Q: Which surface of the target does this nanobody cover? The target is the bacterial glycine cleavage system H protein, and the sequences are these.
Target sequence: MRPRWPGPRTTPSGSARCCRVPPAPSGRPASGNVRTVDTPDDLRYSSDHEWVRVEGGTARMGITDYAQDALGDVVFVQLPSAGAAVTAGSSISEVESTKSVSEIYAPVTGTVVEVNDELADQPQHLNEDPYGDGWICVIELADRGEVDRLLDAEGYRKLVDD
Starting nanobody: QVQLQESGGGLVQAGGSLRLSCAASGYTDSINIMGWYRQAPGKEREFVAAISRDGKTYYADSVKGRFTISRDNAKNTVYLQMNSLKPEDTAVYYCAAYDSSQGGSRYWGQGTQVTVSS

Folding the sequences together gives this model.
Amino acid sequence: MRPRWPGPRTTPSGSARCCRVPPAPSGRPASGNVRTVDTPDDLRYSSDHEWVRVEGGTARMGITDYAQDALGDVVFVQLPSAGAAVTAGSSISEVESTKSVSEIYAPVTGTVVEVNDELADQPQHLNEDPYGDGWICVIELADRGEVDRLLDAEGYRKLVDD
Amino acid sequence: QVQLQESGGGLVQAGGSLRLSCAASGYTDSINIMGWYRQAPGKEREFVAAISRDGKTYYADSVKGRFTISRDNAKNTVYLQMNSLKPEDTAVYYCAAYDSSQGGSRYWGQGTQVTVSS
């Protein structure tokens, strides 16, 4: 069985079951300068490469700089719907790059209260400004304790460096 | 709600050229990105090229320098000029269109066969 893009017959491939962004290549850098992955200290992170900014009772989320770099050029984003209930670990969005199709998972449980509609028209914001204009949605938290179980920046750096 | 019609496929000798066309019809006001994918027998469908309404282009590494994507926004039509064709370019080529409305939608054509003989 081989992976397939969504199309007239959208059958998920078993070999594409991993909807995580692969880790950065290991080993020595290529000739020239090596880009440093940005991991802001004031965010929380999932092991699936989503970031979270807590703002009162809400969590703003997107994908990390590591994730966008591994994806390559993003050409399409399927956004969640405002009002949708989401569960931590469930798929809420789909991203298509020149290399692959990947799912984005909810890092926390709650209700989507705001969606970045600009990403449908400007998907390159995921690449250009993953922590700013590349935000995906805002989730009204059902369980604030879920944020405490997310990685801090140091924990996330260890995950992507291993 | 969006229909894509491909044309221009066929049989060509290695080193030759073909030009594919894909016209979008229906509700096309929110179609931002159009592009091409291909699937060879026994292989996965893969990205080939895409172009935004504003003219930004994207290419797979395997086709850079040989293929050129272009677009006529007034006709809602995308073109793929394929030069210096190789036998490994043999595949069914699918047009894709991406609608930015309502959180994004993806549409596919039925495909057109390109066969490159050595």

A: It covers a mixed patch of strands, loops and a helix. Numbering simply counts along each chain. At the centre are the target's V75, F76, V77 and Q78, a strand running into L79 in a loop. On one side lie two acidic strand residues, E94 and E96; on the other is a helix with A120 and D121, and E128 further along. W5 and T98 sit at the edges. So the patch offers greasy side chains, negative charge and exposed backbone. Every structure and every outcome discussed here comes from a prediction model, not from an experiment.

Q: How does the starting nanobody sit on that patch?

A: CDR3 does much of the work. The binder's Y98 packs on F76 and E96 and hydrogen-bonds to E96, R106 packs on F76 and forms salt bridges with E94 and E96, and S100 packs on A120 and D121. G103 pairs with L79, backbone to backbone. In CDR1, I33 packs on V75 and N32 hydrogen-bonds to the backbone of D121. In CDR2, Y58 packs on D73, V75 and T98. Framework residues Y37, R45, F47 and W108 fill in around the edge.

Q: Start with I33N in CDR1, which trades a greasy side chain for a polar amide. How does the mutant fare?

A: It is predicted to be advantageous, and it becomes the parent sequence. I33 packs on the target's V75, whereas the side chain of N33 hydrogen-bonds to the backbone of V75. A plausible reason is that an amide can satisfy exposed backbone, which isoleucine cannot.

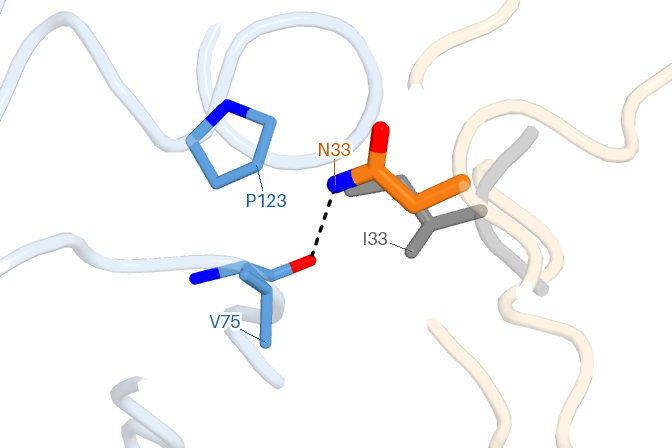
Close-up of I33N, with the old side chain in gray, the new one in orange and the target's V75 and P123 in blue. Dashes in these pictures mark polar contacts in a single prediction; only those that persist from model to model count as bonds in the text.

Q: Now Y98E in CDR3, beside F76 and E96. What does the acid do there?

A: The swap is predicted to be badly damaging, so the parent sequence stays as it is. Y98 touches both F76 and E96 and hydrogen-bonds to E96; E98 keeps only the packing on F76. R106 also loses its salt bridge with E94, while N32 and F47 pick up packing on D121 and V75. The likely problem is charge: a new acid sits near acids the target already has.

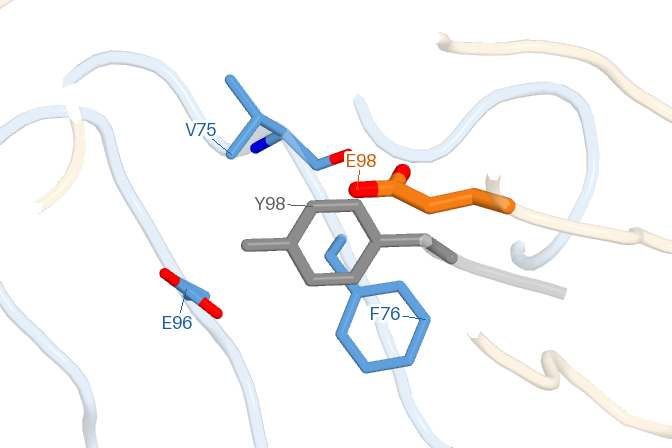
Close-up of Y98E with the target's V75, F76 and E96.

Q: R106I removes a positive charge from CDR3 but keeps a greasy side chain. Does that hold up?

A: No, the mutant ranks far lower than the parent sequence and is dropped. R106 packs on F76 and bridges E94 and E96; I106 still packs on F76 but has nothing to offer the two acids. Y98 loses its contacts with E96 as well, and new packing of F47 on V75 does not make up for it. The inference is that this acidic pair needs a positive partner.

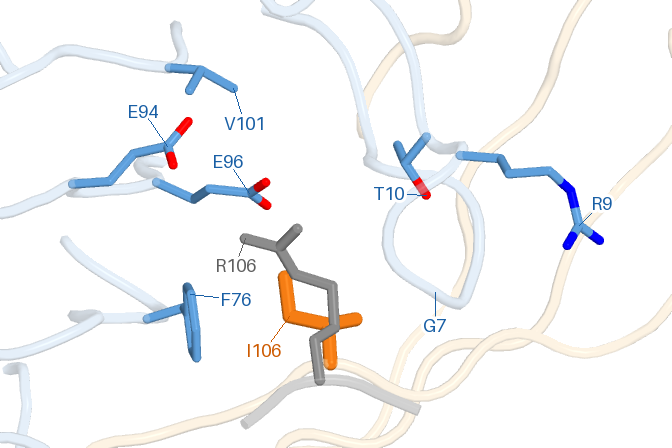
Close-up of R106I with the target's G7, R9, T10, F76, E94, E96 and V101.

Q: What about G104N, which puts a side chain on a CDR3 glycine that only brushes F76, V77, Q78 and A120?

A: It is predicted to be damaging, and the parent sequence is kept. That may surprise, because N104 gains contacts: it packs on F76, V77 and A120 and hydrogen-bonds to the backbone of V77. E44 and F47 gain contacts too. But Y98 loses E96, and S100 loses its packing on D121. Perhaps the added bulk displaces neighbours that matter more.

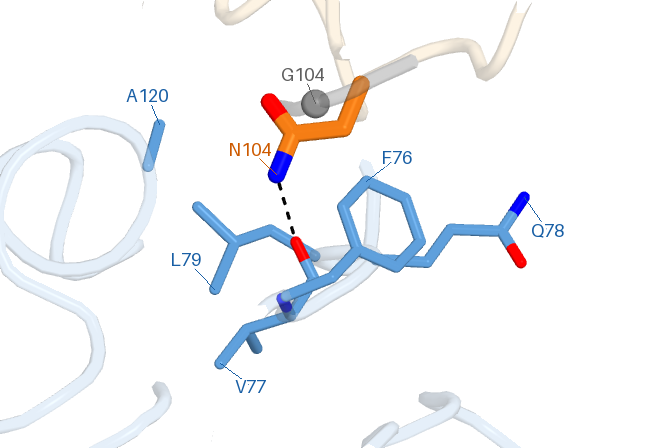
Close-up of G104N with the target's F76, V77, Q78, L79 and A120.

Q: Y107F takes a hydroxyl off a tyrosine near the end of CDR3. Does the target notice?

A: Hardly: the swap is predicted to be tolerated, with no real change in rank, and it is not carried forward. Neither Y107 nor F107 holds a steady contact with the target, which fits a neutral result.

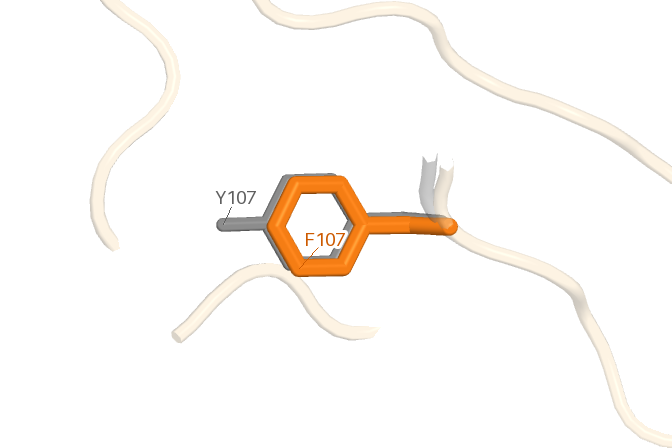
Close-up of Y107F, with no target residue near enough to be drawn.

Q: Next is G103F, at the glycine whose backbone pairs with L79. What happens with a large aromatic ring there?

A: The mutant ranks far lower, and the parent sequence stands. The backbone hydrogen bond with L79 disappears, F103 finds no steady contact of its own, and the whole binder shifts. F47 gains packing on V75 and W108 on P6, without rescuing the prediction. The ring is probably too bulky for a place where the chain runs close to the target.

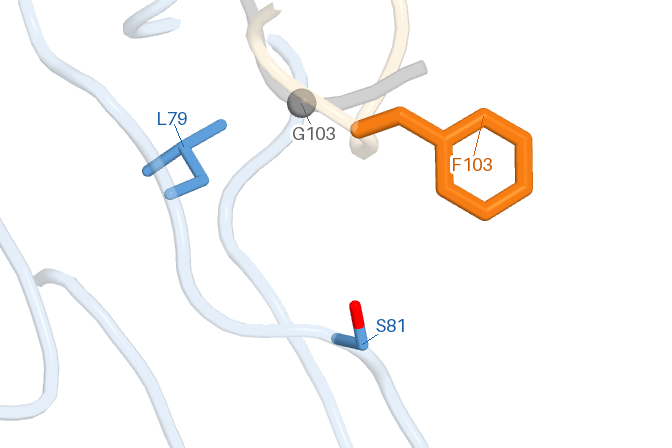
Close-up of G103F with the target's L79 and S81.

Q: Back to position 106 with R106Y. Can an aromatic side chain replace the arginine?

A: It is predicted to be severely damaging, and the parent sequence does not change. R106 packs on F76 and bridges E94 and E96, but with Y106 the model does not settle on a reliable placement, so no new contacts can be read. As with isoleucine, the positive charge is gone, which is the likeliest reason.

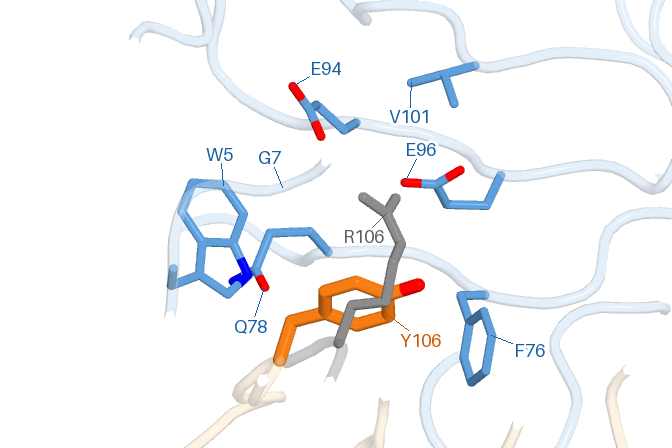
Close-up of R106Y with the target's W5, G7, F76, Q78, E94, E96 and V101.

Q: K56R, in CDR2, keeps the charge and changes the shape of the side chain. Does that matter near E128?

A: Yes, the swap is predicted to be advantageous, and the mutant becomes the new parent sequence, now carrying I33N and K56R. K56 makes only slight contact with E128, whereas R56 packs on Q124 and forms a salt bridge with E128. Arginine's broader charged group may simply engage this stretch of the target better.

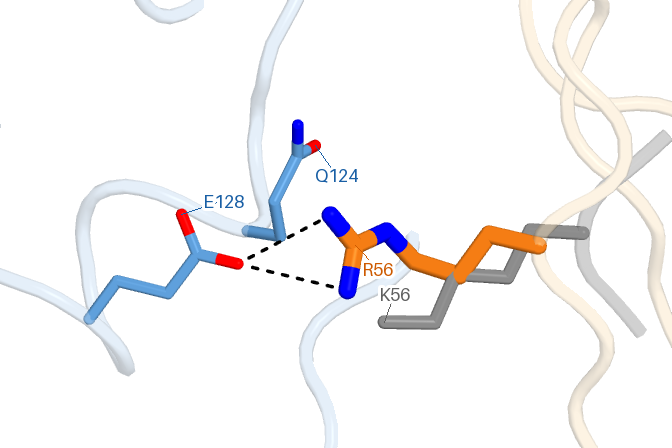
Close-up of K56R with the target's Q124 and E128.

Q: D29S swaps an acid for a small polar residue in CDR1. What follows?

A: Little: it is predicted to be tolerated, ranking level with the parent sequence, which is kept. Neither D29 nor S29 has a steady contact with the target. The binder does settle in a somewhat different pose, and the contacts do not explain why.

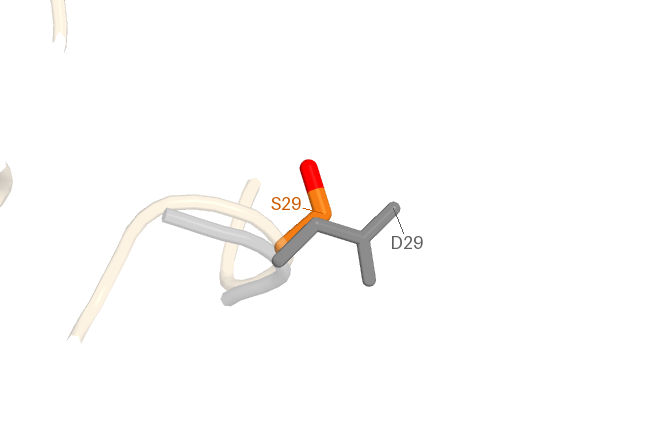
Close-up of D29S, with no target residue near enough to be drawn.

Q: R106H is a third replacement for the arginine, and histidine can still hydrogen-bond. Is that enough?

A: Not quite. The mutant ranks lower, though its drop is smaller than those of isoleucine and tyrosine, and the parent sequence remains. H106 keeps the packing on F76 and hydrogen-bonds to E96, but the salt bridges with E94 and E96 are lost. Y98 also stops packing on E96, while F47 gains V75. Histidine is at best partly charged, so it probably answers the two acids only in part.

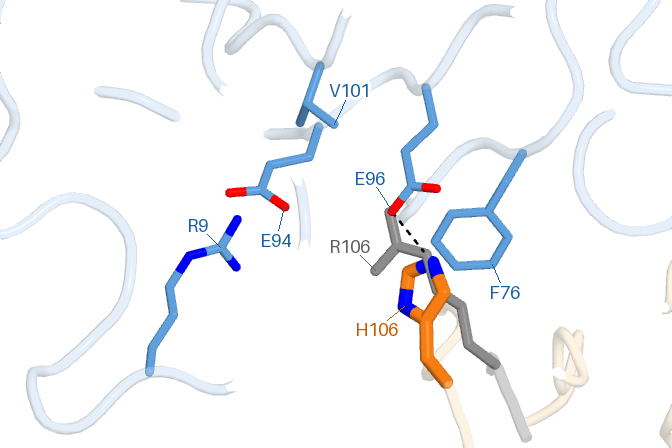
Close-up of R106H with the target's R9, F76, E94, E96 and V101.

Q: And G103E, a charged side chain at the glycine that pairs with L79?

A: It is predicted to be damaging, and the parent sequence is unchanged. E103 only grazes Q78, L79 and S81, and the backbone hydrogen bond with L79 is lost, as it is with phenylalanine. N32 gains packing on D121 and F47 on V75, yet the mutant still ranks lower. Since a greasy and a charged side chain both fail, size looks like the shared problem.

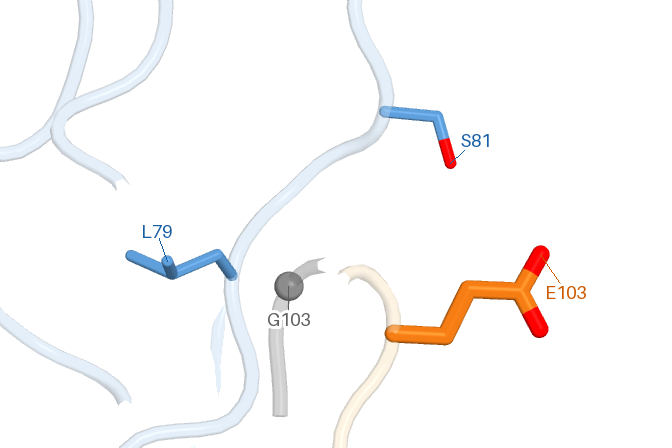
Close-up of G103E with the target's L79 and S81.

Q: S100N enlarges a small CDR3 residue that sits against A120 and D121. How does the model judge it?

A: It ranks lower, so the parent sequence is retained. S100 packs on both A120 and D121 and hydrogen-bonds to D121. N100 keeps the hydrogen bond and the packing on A120 but no longer packs on D121. N32 and F47 each gain a contact, with the backbone of A120 and with V75. The larger side chain may fit less snugly against the helix.

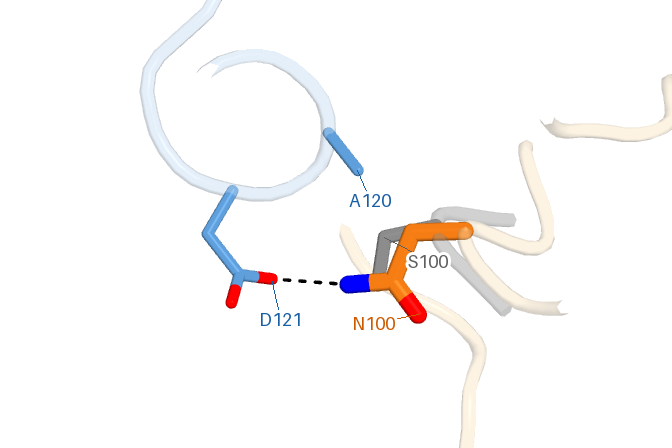
Close-up of S100N with the target's A120 and D121.

Q: S105Y makes a much bigger change, at a CDR3 serine that only grazes F76. What does it do?

A: It is predicted to be heavily damaging, and the parent sequence holds. The model gives no dependable placement for this mutant, so the contacts cannot show what fails. A fair inference is that a tyrosine is too large for this spot in the existing pose.

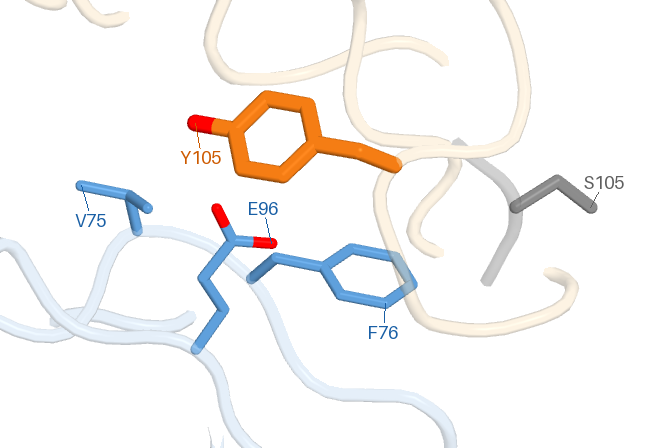
S105Y laid onto the earlier design's pose, with the target's V75, F76 and E96.

Q: Y98F returns to position 98 and removes only the hydroxyl. What becomes of the contact with E96?

A: It goes, yet the swap is predicted to be advantageous and gives the next parent sequence, which now carries I33N, K56R and Y98F. Y98 packs on F76 and E96 and hydrogen-bonds to E96; F98 keeps only F76. The contact list therefore does not explain the gain. It does suggest that an uncharged aromatic ring against F76 suffices here, without the hydroxyl.

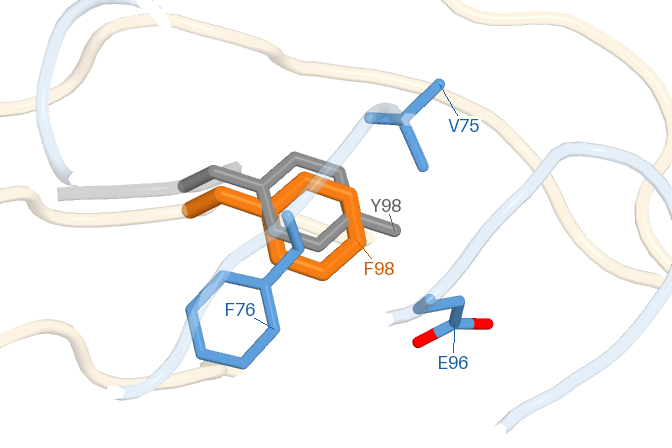
Close-up of Y98F with the target's V75, F76 and E96.

Q: S100T adds a single methyl group at position 100. Is that small enough?

A: Apparently not: the mutant ranks lower, and the parent sequence stays. T100 still packs on A120 and D121 and even gains a hydrogen bond to D121, while F47 gains V75. Nothing visible is lost, so the contacts leave the result unexplained. Together with S100N, it hints that this position favors the smaller serine.

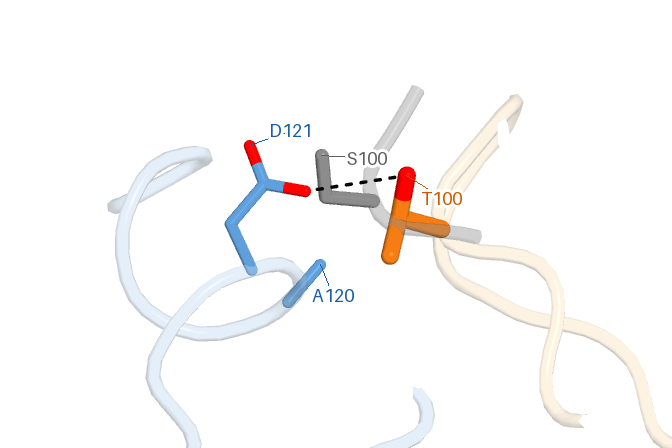
Close-up of S100T with the target's A120 and D121.

Q: G104D places an acid at the second CDR3 glycine. What is the effect?

A: It is predicted to be strongly damaging, and the parent sequence is kept. The pose shifts, D104 merely skims Q78, S100 loses D121, and the neighbouring G103 loses its backbone bond with L79. F47's new packing on V75 is small compensation. A side chain here seems to cost the close approach that glycine allows.

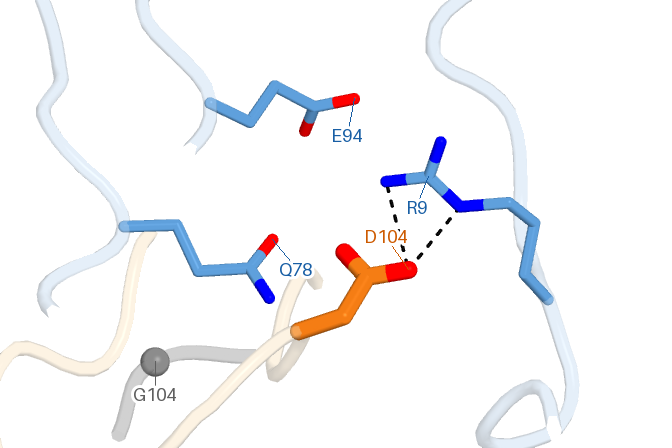
G104D, with the old binder laid onto the new pose, and the target's R9, Q78 and E94.

Q: G104Q offers a longer, uncharged side chain at the same place. Does it do any better?

A: No, it also ranks far lower, leaving the parent sequence in place. Q104 itself is busy, packing on F76, Q78 and L79 and hydrogen-bonding to the backbone of V77 and L79. Even so, G103 loses its backbone bond with L79 and S100 its packing on D121, while F47 gains V75. Bulk is again the likeliest cause, since charge is not involved.

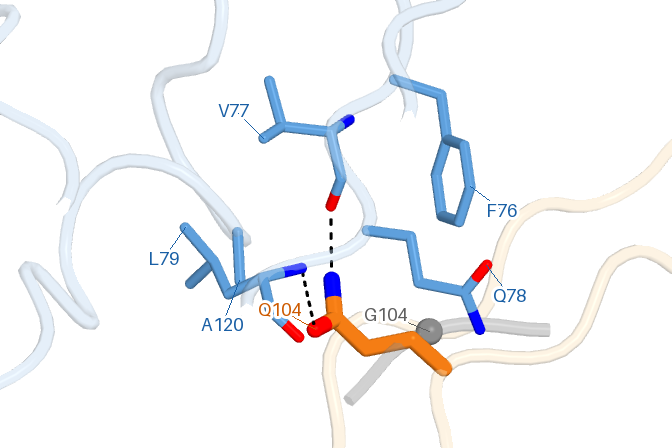
G104Q, with the old binder laid onto the new pose, and the target's F76, V77, Q78, L79 and A120.

Q: Which design comes out on top overall?

A: The one carrying I33N, K56R and Y98F, which ranks far higher than the starting nanobody. Its modelled interface is confident. N33 holds the backbone of V75, F98 packs on F76, and R106 keeps both salt bridges. R56 packs on Q124, but its salt bridge with E128 is not among the final contacts, so that part of the explanation is less certain.
Final sequence: QVQLQESGGGLVQAGGSLRLSCAASGYTDSINNMGWYRQAPGKEREFVAAISRDGRTYYADSVKGRFTISRDNAKNTVYLQMNSLKPEDTAVYYCAAFDSSQGGSRYWGQGTQVTVSS

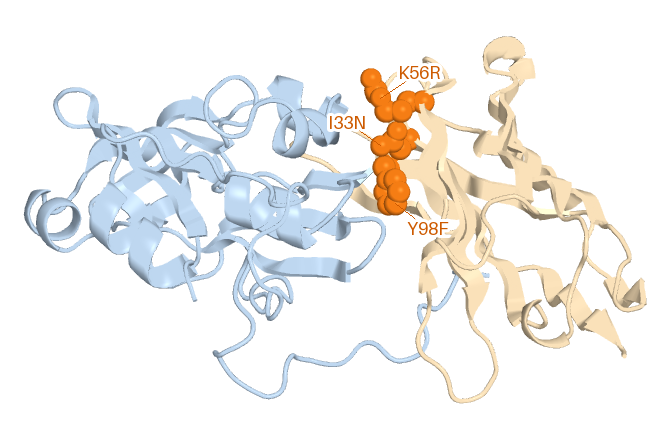
The whole final complex, target in pale blue and binder in pale orange, with the side chains that differ from the start as orange spheres.

Q: So what does this target want from a binder?

A: The predictions favor a positive charge facing E94 and E96. Arginine at 106 fills that role, histidine does so only partly, and isoleucine and tyrosine fare far worse. Next to it, position 98 favors an uncharged aromatic ring against F76; phenylalanine outranks tyrosine, and an acid is best avoided.

Where CDR3 runs alongside the strand and L79, they favor glycine at both 103 and 104. Every side chain tried at either position ranks lower, even when it adds contacts of its own. Position 100, against A120 and D121, favors small serine, and a bulky residue at 105 looks risky.

In CDR1, a polar side chain at 33 that can reach the backbone of V75 is favored over isoleucine, though asparagine is the only alternative tried. In CDR2, arginine at 56 is favored over lysine near Q124 and E128. Positions 29 and 107, which have no steady contact with the target, tolerate the one change tried at each. The broader caution is that new contacts do not guarantee a better rank: F47 gains packing on V75 in many of the lower-ranked mutants, and it never makes up for what is lost elsewhere.